User: The target is a NIPSNAP domain-containing protein from Mycobacteriales.

Target sequence: MSVYQWRTYTLRDAQALRTYKDEIYPRHLSTAGEFGITLHGIWTSPDETDHRLYVLASYPDGADLESLEKAYMQSPGFHRDMEGMDPTCIMGVTATRLDPSTGSPLT

Starting nanobody, numbered sequentially along the chain: QLQLVESGGGLVQAGGSMRLSCAASGFDYTYFVGWHRQAPGKQRELVAKILARNIGYDDSVKGRFTISRDNTKNTVYLQMNSLKVEDTAVYYCAAMALHRDNWRSYWGQGTQVTVSS

Modelled complex:
């Protein structure tokens, strides 16, 4: 049974969000997969004033999430993904751990 | 208390050198640390960065500025050599760091660097 996180990335402005969602974040699909991290969905709000990227991710059962996230973020693949972006354009990242509930299509 | 504190700014003659320091406290881990600057009437610009293990510089300072980190003191330095009048700006330390399972960007209050001819 996978461990899930609902992740919210707050970007400085609309341009930073556009760059992050269209140019940077899609690169993570492959590189995160090498660490067993699955990106189930990547969304933005239709509200133009909401400069957030919303992500549902999962991790292998029994993973130490902090350690795995640190290892991924220190990897050469992740560094290549982040080329062309000033990371301070990301104002913050929140993550809420979730477990599948009865009948959930994601387990 | 989560803080970034810059120090080392001041007045210097063109051609001179200066070292800025940025001390971090209250952080579990920093992924990104960098120096930005903002000259009067201009937008804030990234000058130098450490992103995990990779160091990068804006072209305008490459070869003159050096960023370094002392992990034992949780402090980042910007060594600025061969200073020019156009380097005059408020310099800001910034970091992306983990606090209570959340990653956030943090900014210092800034330190003034003035280069006189």
């Amino acid at each position: 049974m996978s461990v899930y996180q609902w992740r919210t990335y707050t970007l400085r402005d609309a341009q930073a969000l556009r760059t992050y969602k269209d140019e940077i974040y899609p690169r993570h699909l492959s590189t995160a997969g090498e660490f067993g991290i699955t990106l189930h969905g990547i969304w933005t709000s239709p509200d133009e004033t909401d400069h957030r990227l919303y992500v549902l991710a999962s991790y292998p059962d029994g993973a130490d999430l902090e350690s795995l996230e640190k290892a991924y973020m220190q990897s050469p693949g992740f560094h290549r993904d982040m080329e062309g972006m000033d990371p301070t354009c990301i104002m913050g990242v929140t993550a809420t751990r979730l477990d599948p509930s009865t009948g959930s299509p994601l387990t | 208390q989560l803080q970034l504190v810059e120090s080392g700014g001041g007045l210097v003659q063109a051609g001179g050198s200066m070292r800025l320091s940025c001390a971090a406290s209250g952080f579990d881990y920093t992924y990104f640390v960098g120096w930005h600057r903002q000259a009067p009437g201009k937008q804030r610009e990234l000058v130098a960065k450490i992103l995990a293990r990779n160091i990068g510089y804006d072209d305008s300072v490459k070869g003159r500025f050096t960023i370094s980190r002392d992990n034992t003191k949780n402090t980042v330095y910007l060594q600025m050599n061969s200073l020019k009048v156009e380097d005059t700006a408020v310099y800001y330390c910034a970091a992306m760091a983990l606090h209570r399972d959340n990653w956030r960007s943090y900014w210092g209050q800034g330190t003034q660097v003035t280069v006189s001819s």

Advisor: All structures and binding effects described here come from computation rather than measurement.

User: What does L51N do in the binder's CDR2?

Advisor: It scores far below the start, which remains the working design. Leu51 only grazes the target's His79 and Pro87, and the asparagine variant cannot be placed reliably on the target. Such light contacts do not explain so large a drop.

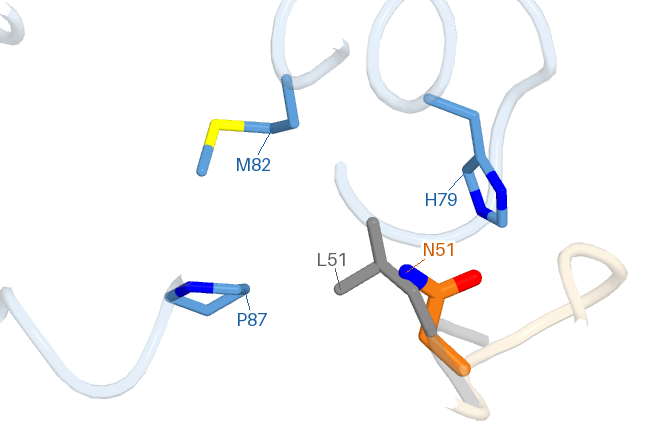
L51N is overlaid on the earlier pose, with the old side chain gray, the new one orange, and target His79, Met82 and Pro87 blue. The close-ups each come from a single predicted structure, whose polar contacts are dashed; some don't hold up in repeat predictions, and the text doesn't count them.

User: How does N54Y fare?

Advisor: Predicted affinity is much higher, and N54Y enters the working design. Asn54 hydrogen-bonds to the target's helical His79 and packs against it. Tyrosine keeps only the packing, which suggests that a broad ring suits this histidine better than a small polar group. Elsewhere, binder His36 and Ala52 gain packing on target Asp86 and Gln74 respectively, while binder Leu98 eases away from Glu66.

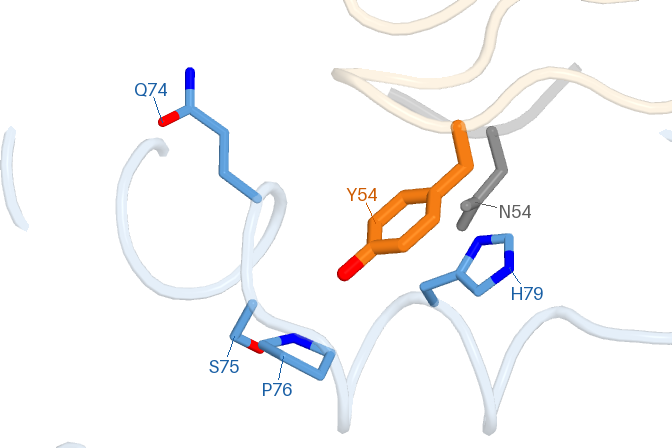
N54Y is shown with target Gln74, Ser75, Pro76 and His79.

User: What about W103I/S105N in CDR3?

Advisor: Predicted binding is greatly reduced, so neither is kept. Trp103 hydrogen-bonds to target Glu69 and lies against Glu69, Met73 and Val93. Its backbone pairs with target Val93, while binder Ser105 bonds to the backbone of Ile90 and Met91 along the same stretch. The variant adopts a different pose, where Ile103 pairs with target Ala95 and Asn105 makes little contact. The original residues probably hold this strand pairing in register, though their shares cannot be separated.

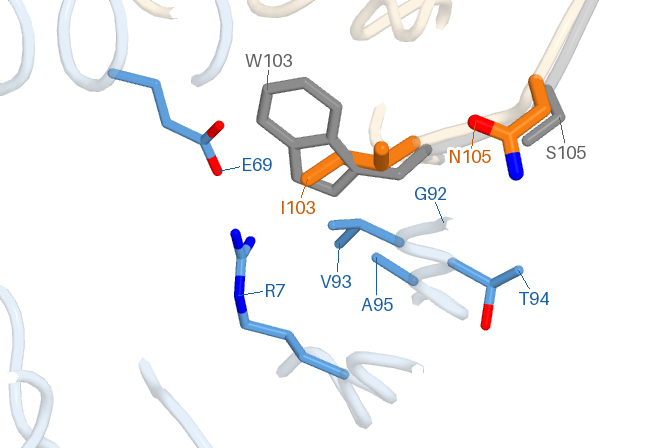
W103I/S105N is shown with the old binder overlaid on the new pose, beside target Arg7, Glu69 and Gly92 through Ala95.

User: And A52H/W103T?

Advisor: This pair scores far below the working design and is dropped. Beforehand, Ala52 rests on target Gln74 and Trp103 bridges the target's helix and strand; afterwards, no dependable pose emerges. Losing the large indole is a plausible cause, but the histidine may also contribute.

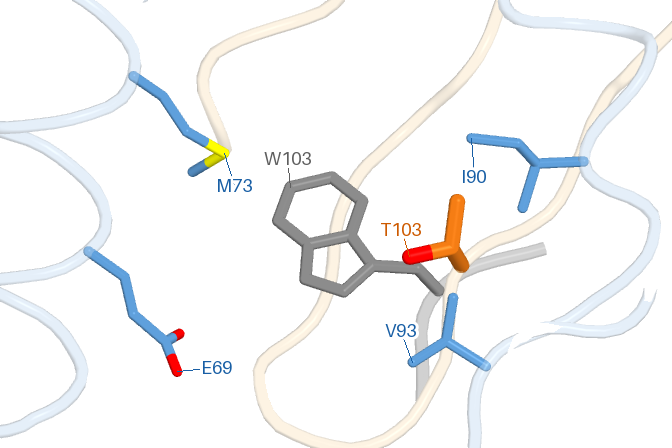
W103T is shown with target Glu69, Met73, Ile90 and Val93.

User: What happens with Y54I/M96L?

Advisor: The variant is predicted to bind worse, so Tyr54 and Met96 stay. Ile54 still meets target His79, and Leu96 in CDR3 still meets Ile90. Some contacts form elsewhere, but binder Arg53 loses its hydrogen bond to the target's Gln74 backbone, and binder Trp103 its packing on Glu69. Either substitution could be responsible.

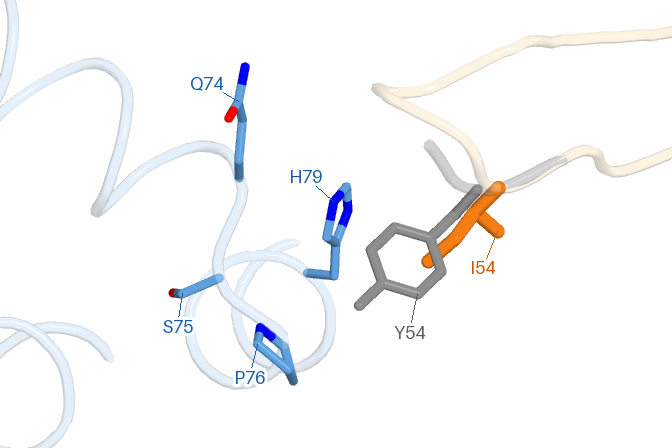
Y54I appears beside target Gln74, Ser75, Pro76 and His79.

User: What is the effect of L98Y?

Advisor: Predicted binding is essentially unchanged, and the working design keeps leucine. Leu98 in CDR3 brushes the target's helical Glu66 and Lys70. Tyrosine packs against Glu66, but closer contact with this charged patch appears to add little.

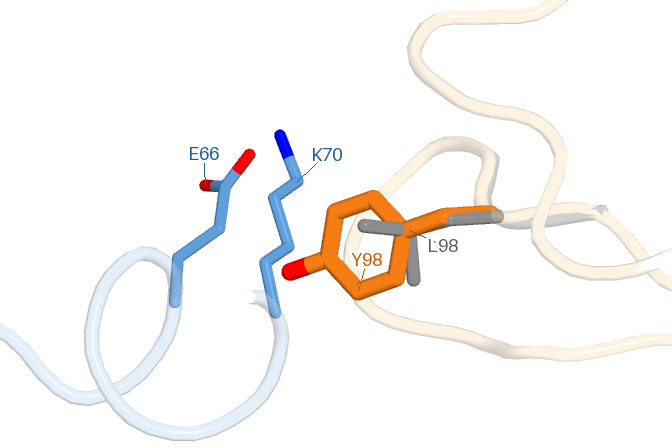
L98Y is shown with target Glu66 and Lys70.

User: How does N102F compare?

Advisor: Predicted affinity is much lower, and the substitution is left out. Asn102 in CDR3 skims target Val93, Thr94 and Ala95, whereas phenylalanine settles against Thr94. Binder His36 loses packing on target Asp86, but other contacts form, so the contacts leave the size of the loss unexplained.

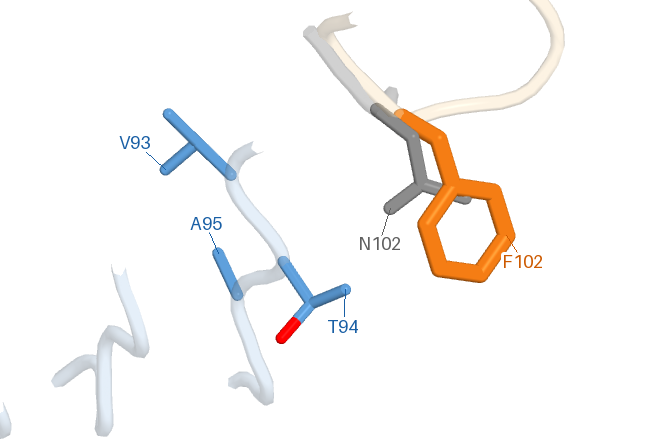
N102F is shown with target Val93, Thr94 and Ala95.

User: What does M96F/N102I give?

Advisor: Predicted binding is improved, and both substitutions join the working design. Met96 packs against target Ile90, while Phe96 reaches Pro87 as well. Ile102, like the asparagine before it, hardly touches the target. Fuller coverage of a nonpolar patch by the ring is a reasonable explanation, although this trial isolates neither substitution.

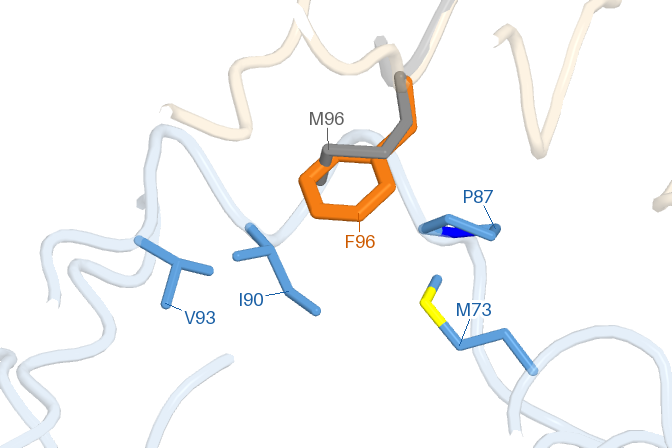
M96F appears among target Met73, Pro87, Ile90 and Val93.

User: And Y31M/R53N?

Advisor: It scores below the working design and is set aside. Met31 in CDR1 retains the tyrosine's contacts with target Met73 and Phe78. In CDR2, Arg53 bonds to the target's Gln74 backbone, whereas Asn53 finds no lasting partner. The cost could come from that missing bond, from exchanging a rigid ring for a flexible chain, or from both.

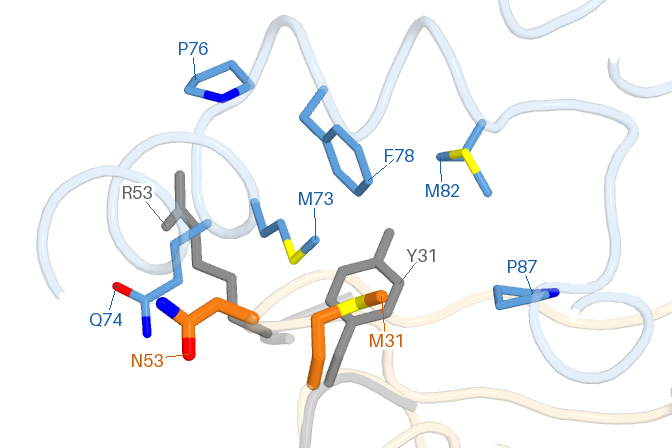
Y31M/R53N is shown with target Met73, Gln74, Pro76, Phe78, Met82 and Pro87.

User: What comes of F96T?

Advisor: Predicted binding is sharply reduced, so Phe96 stays. Threonine touches target Pro87 but no longer Ile90, and the pose shifts. Binder Lys49 gains bonds to the target backbone, yet binder Tyr29 loses its bond to Gln74, and Tyr31 comes off target Met73 and Phe78. A sizeable hydrophobic side chain at 96 seems to help seat CDR1 as well as its own loop.

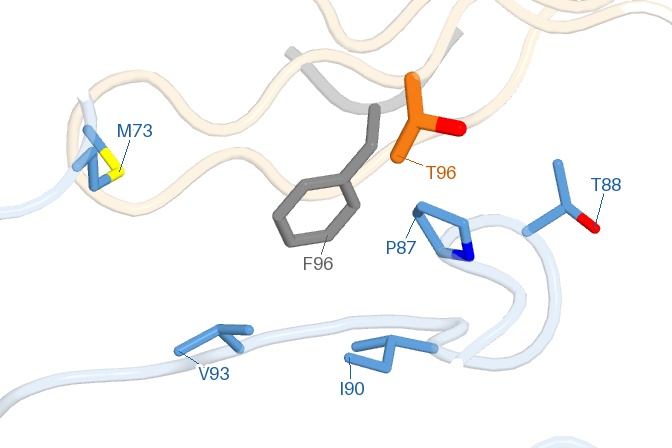
F96T is shown with target Met73, Pro87, Thr88, Ile90 and Val93.

User: How about L51E?

Advisor: This variant is predicted to bind better and becomes the working design. Leu51 by now packs against target Pro87, while glutamate only lightly touches His79, Met82 and Pro87. A carboxylate might suit the neighbourhood of a histidine, but no such bond appears, and the contacts do not account for the gain.

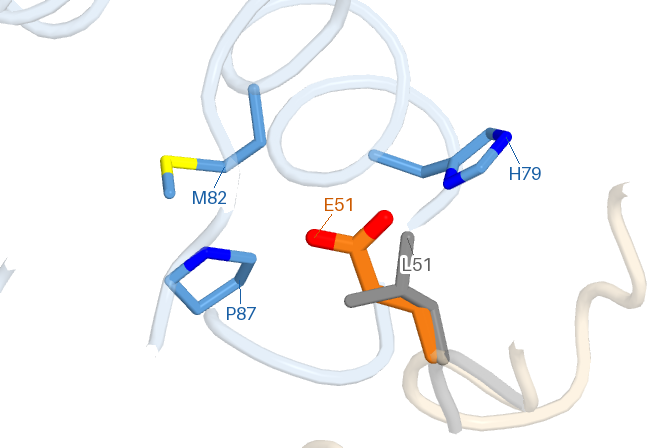
L51E appears beside target His79, Met82 and Pro87.

User: What does Y29Q/Y31V do in CDR1?

Advisor: Predicted affinity is far lower, and both tyrosines are retained. Tyr29 lies against target Lys70 and Gln74 and hydrogen-bonds to the latter; glutamine keeps only Lys70. Tyr31 spans target Met73, Phe78 and Pro87; valine reaches only Met73. Binder Phe96 also loses contact with Pro87. Together, the two rings apparently cover surface that the smaller residues cannot, and new CDR2 contacts do not compensate.

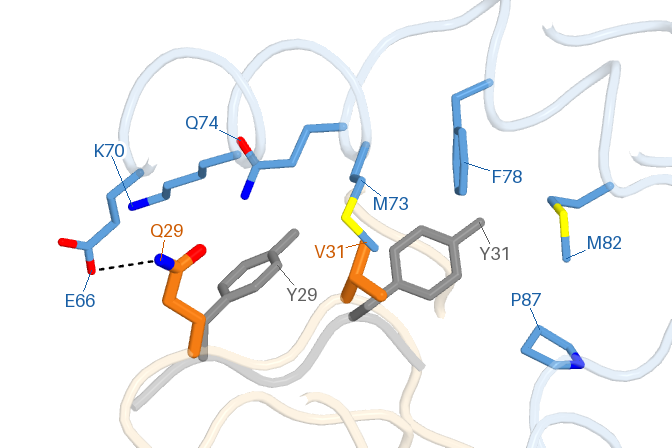
Y29Q/Y31V is shown with target Glu66, Lys70, Met73, Gln74, Phe78, Met82 and Pro87.

User: Where does Y54T land?

Advisor: It scores below the working design, which keeps Tyr54. Threonine scarcely reaches target His79, where tyrosine packs, and binder Tyr29 loses its hydrogen bond to Gln74. Taken with the asparagine and isoleucine variants, this suggests a preference for an aromatic ring at 54.

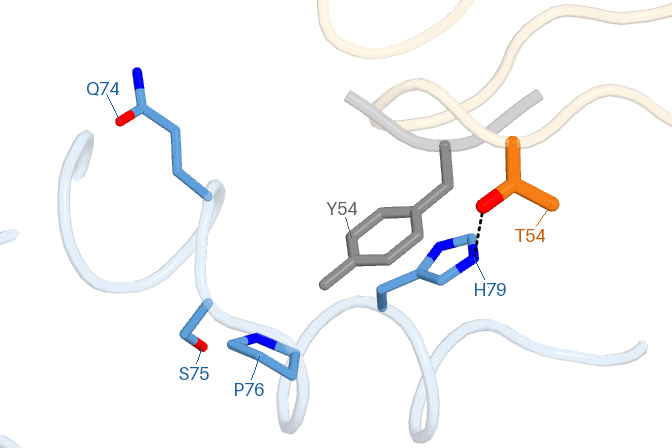
Y54T is shown with target Gln74, Ser75, Pro76 and His79.

User: And E51Y?

Advisor: Predicted binding is reduced, so Glu51 remains. Tyrosine replaces glutamate's faint contacts with packing and a hydrogen bond to target His79, while binder Tyr31 gains a bond to the Met73 backbone and loses packing on Pro87. The contacts give no clear reason for the decline, and they show that a closer fit at one position need not help the whole.

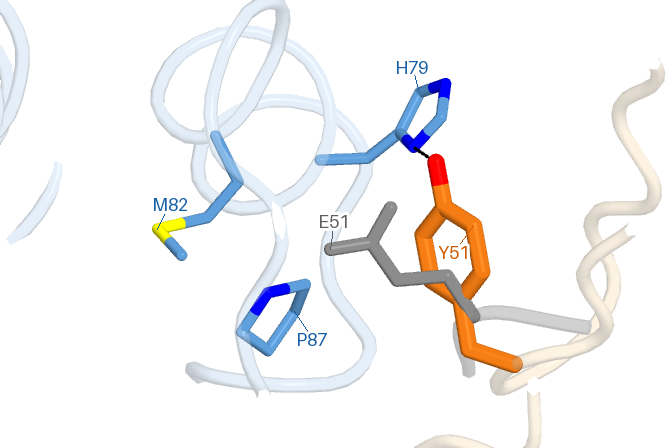
E51Y is shown with target His79, Met82 and Pro87.

User: What happens with R104F?

Advisor: Predicted affinity is about the same, and Arg104 stays. This CDR3 arginine only skims target Met91 and Gly92, and phenylalanine is similarly loose there and at Ile90. That marginal contact probably explains why removing the charge matters so little.

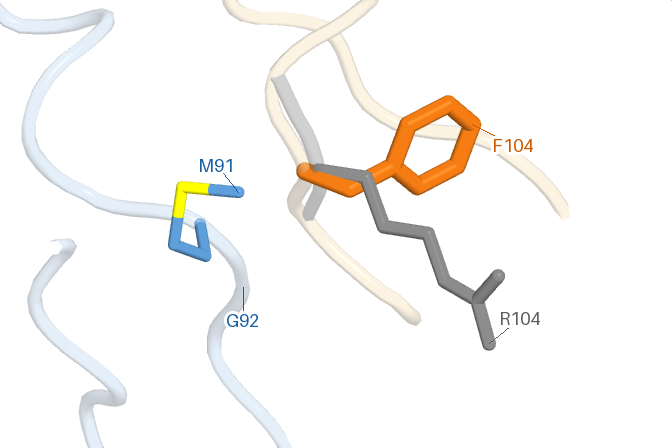
R104F appears beside target Met91 and Gly92.

User: How does F96L/S105A do?

Advisor: The pair is predicted to bind worse and is not carried forward. Leu96 preserves packing on target Pro87 and Ile90. Ala105 still rests on target Thr88, but the serine's hydrogen bonds to the Thr88 and Ile90 backbone disappear, along with its backbone pairing to Met91. Binder His36 also loses its bond to Asp86. The missing hydroxyl is a likely cause, though two residues change at once.

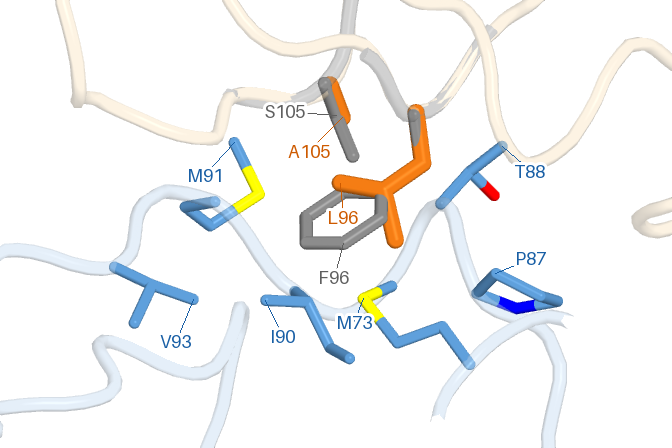
F96L/S105A is shown with target Met73, Pro87, Thr88, Ile90, Met91 and Val93.

User: What about T30I/F96L?

Advisor: Predicted binding is effectively unchanged, and the working design stands. Neither threonine nor isoleucine at CDR1 position 30 holds a contact with the target, and Leu96 again covers target Pro87 and Ile90. Leucine therefore seems an adequate stand-in for phenylalanine, which points to S105A as the main cost in the previous trial.

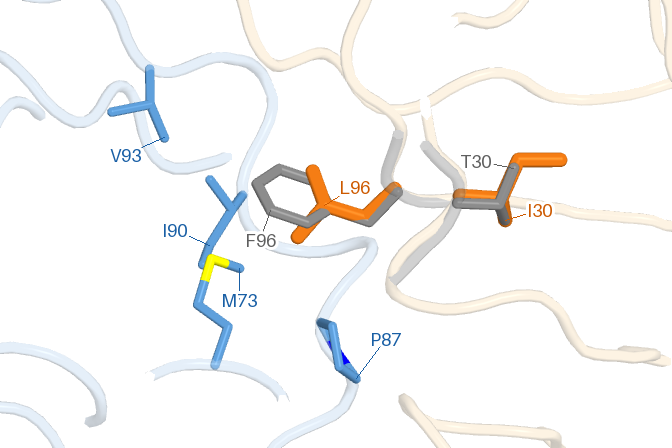
T30I/F96L is shown with target Met73, Pro87, Ile90 and Val93.

User: And A52V?

Advisor: It scores about level with the working design, so Ala52 is kept. Alanine here just grazes target Met73 and Gln74, while valine packs against Gln74. There appears to be room for a slightly larger side chain, without an evident reward.

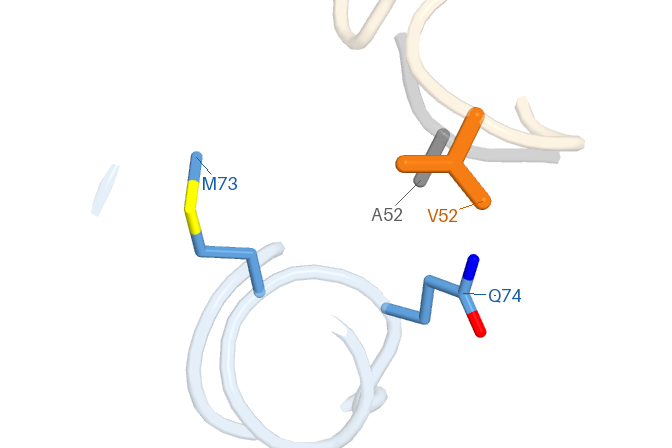
A52V appears beside target Met73 and Gln74.

User: Which design is best overall?

Advisor: The design carrying L51E/N54Y/M96F/N102I scores far above the start, and its interface is modelled with confidence.

Its sequence is: QLQLVESGGGLVQAGGSMRLSCAASGFDYTYFVGWHRQAPGKQRELVAKIEARYIGYDDSVKGRFTISRDNTKNTVYLQMNSLKVEDTAVYYCAAFALHRDIWRSYWGQGTQVTVSS

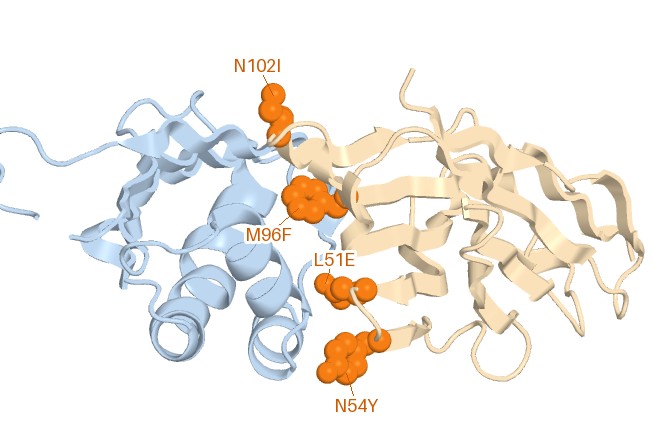
The whole complex is shown with the target pale blue, the binder pale orange, and the side chains that differ from the start as orange spheres.

User: What does this target want from a binder?

Advisor: The predictions favor large side chains against its helices, combined with hydrogen bonds along its strand. In CDR1, that means binder Tyr29 on target Lys70 and Gln74, and Tyr31 over target Met73, Phe78 and Pro87. In CDR2, Tyr54 against target His79 gives the clearest gain from a single substitution. Glutamate is preferred at binder position 51, for reasons the contacts leave open.

In CDR3, the predictions favor a bulky hydrophobic residue at 96, phenylalanine or leucine, over target Pro87 and Ile90. Binder Trp103 links target Glu69 and Met73 to Val93, and Ser105 offers a small hydroxyl to the target backbone, though the evidence for both comes from paired substitutions. Binder Phe32 and the framework's His36 and Trp107 meet target Asp86 through Thr88, but no trial varies them. Positions 30, 52, 98 and 104 tolerate the replacements in the neutral trials without benefiting.

For predicted affinity, the changes to avoid are shrinking the CDR1 tyrosines together, removing the ring at 54, disturbing Trp103 or Ser105, and placing threonine at 96, phenylalanine at 102, or asparagine or tyrosine at 51.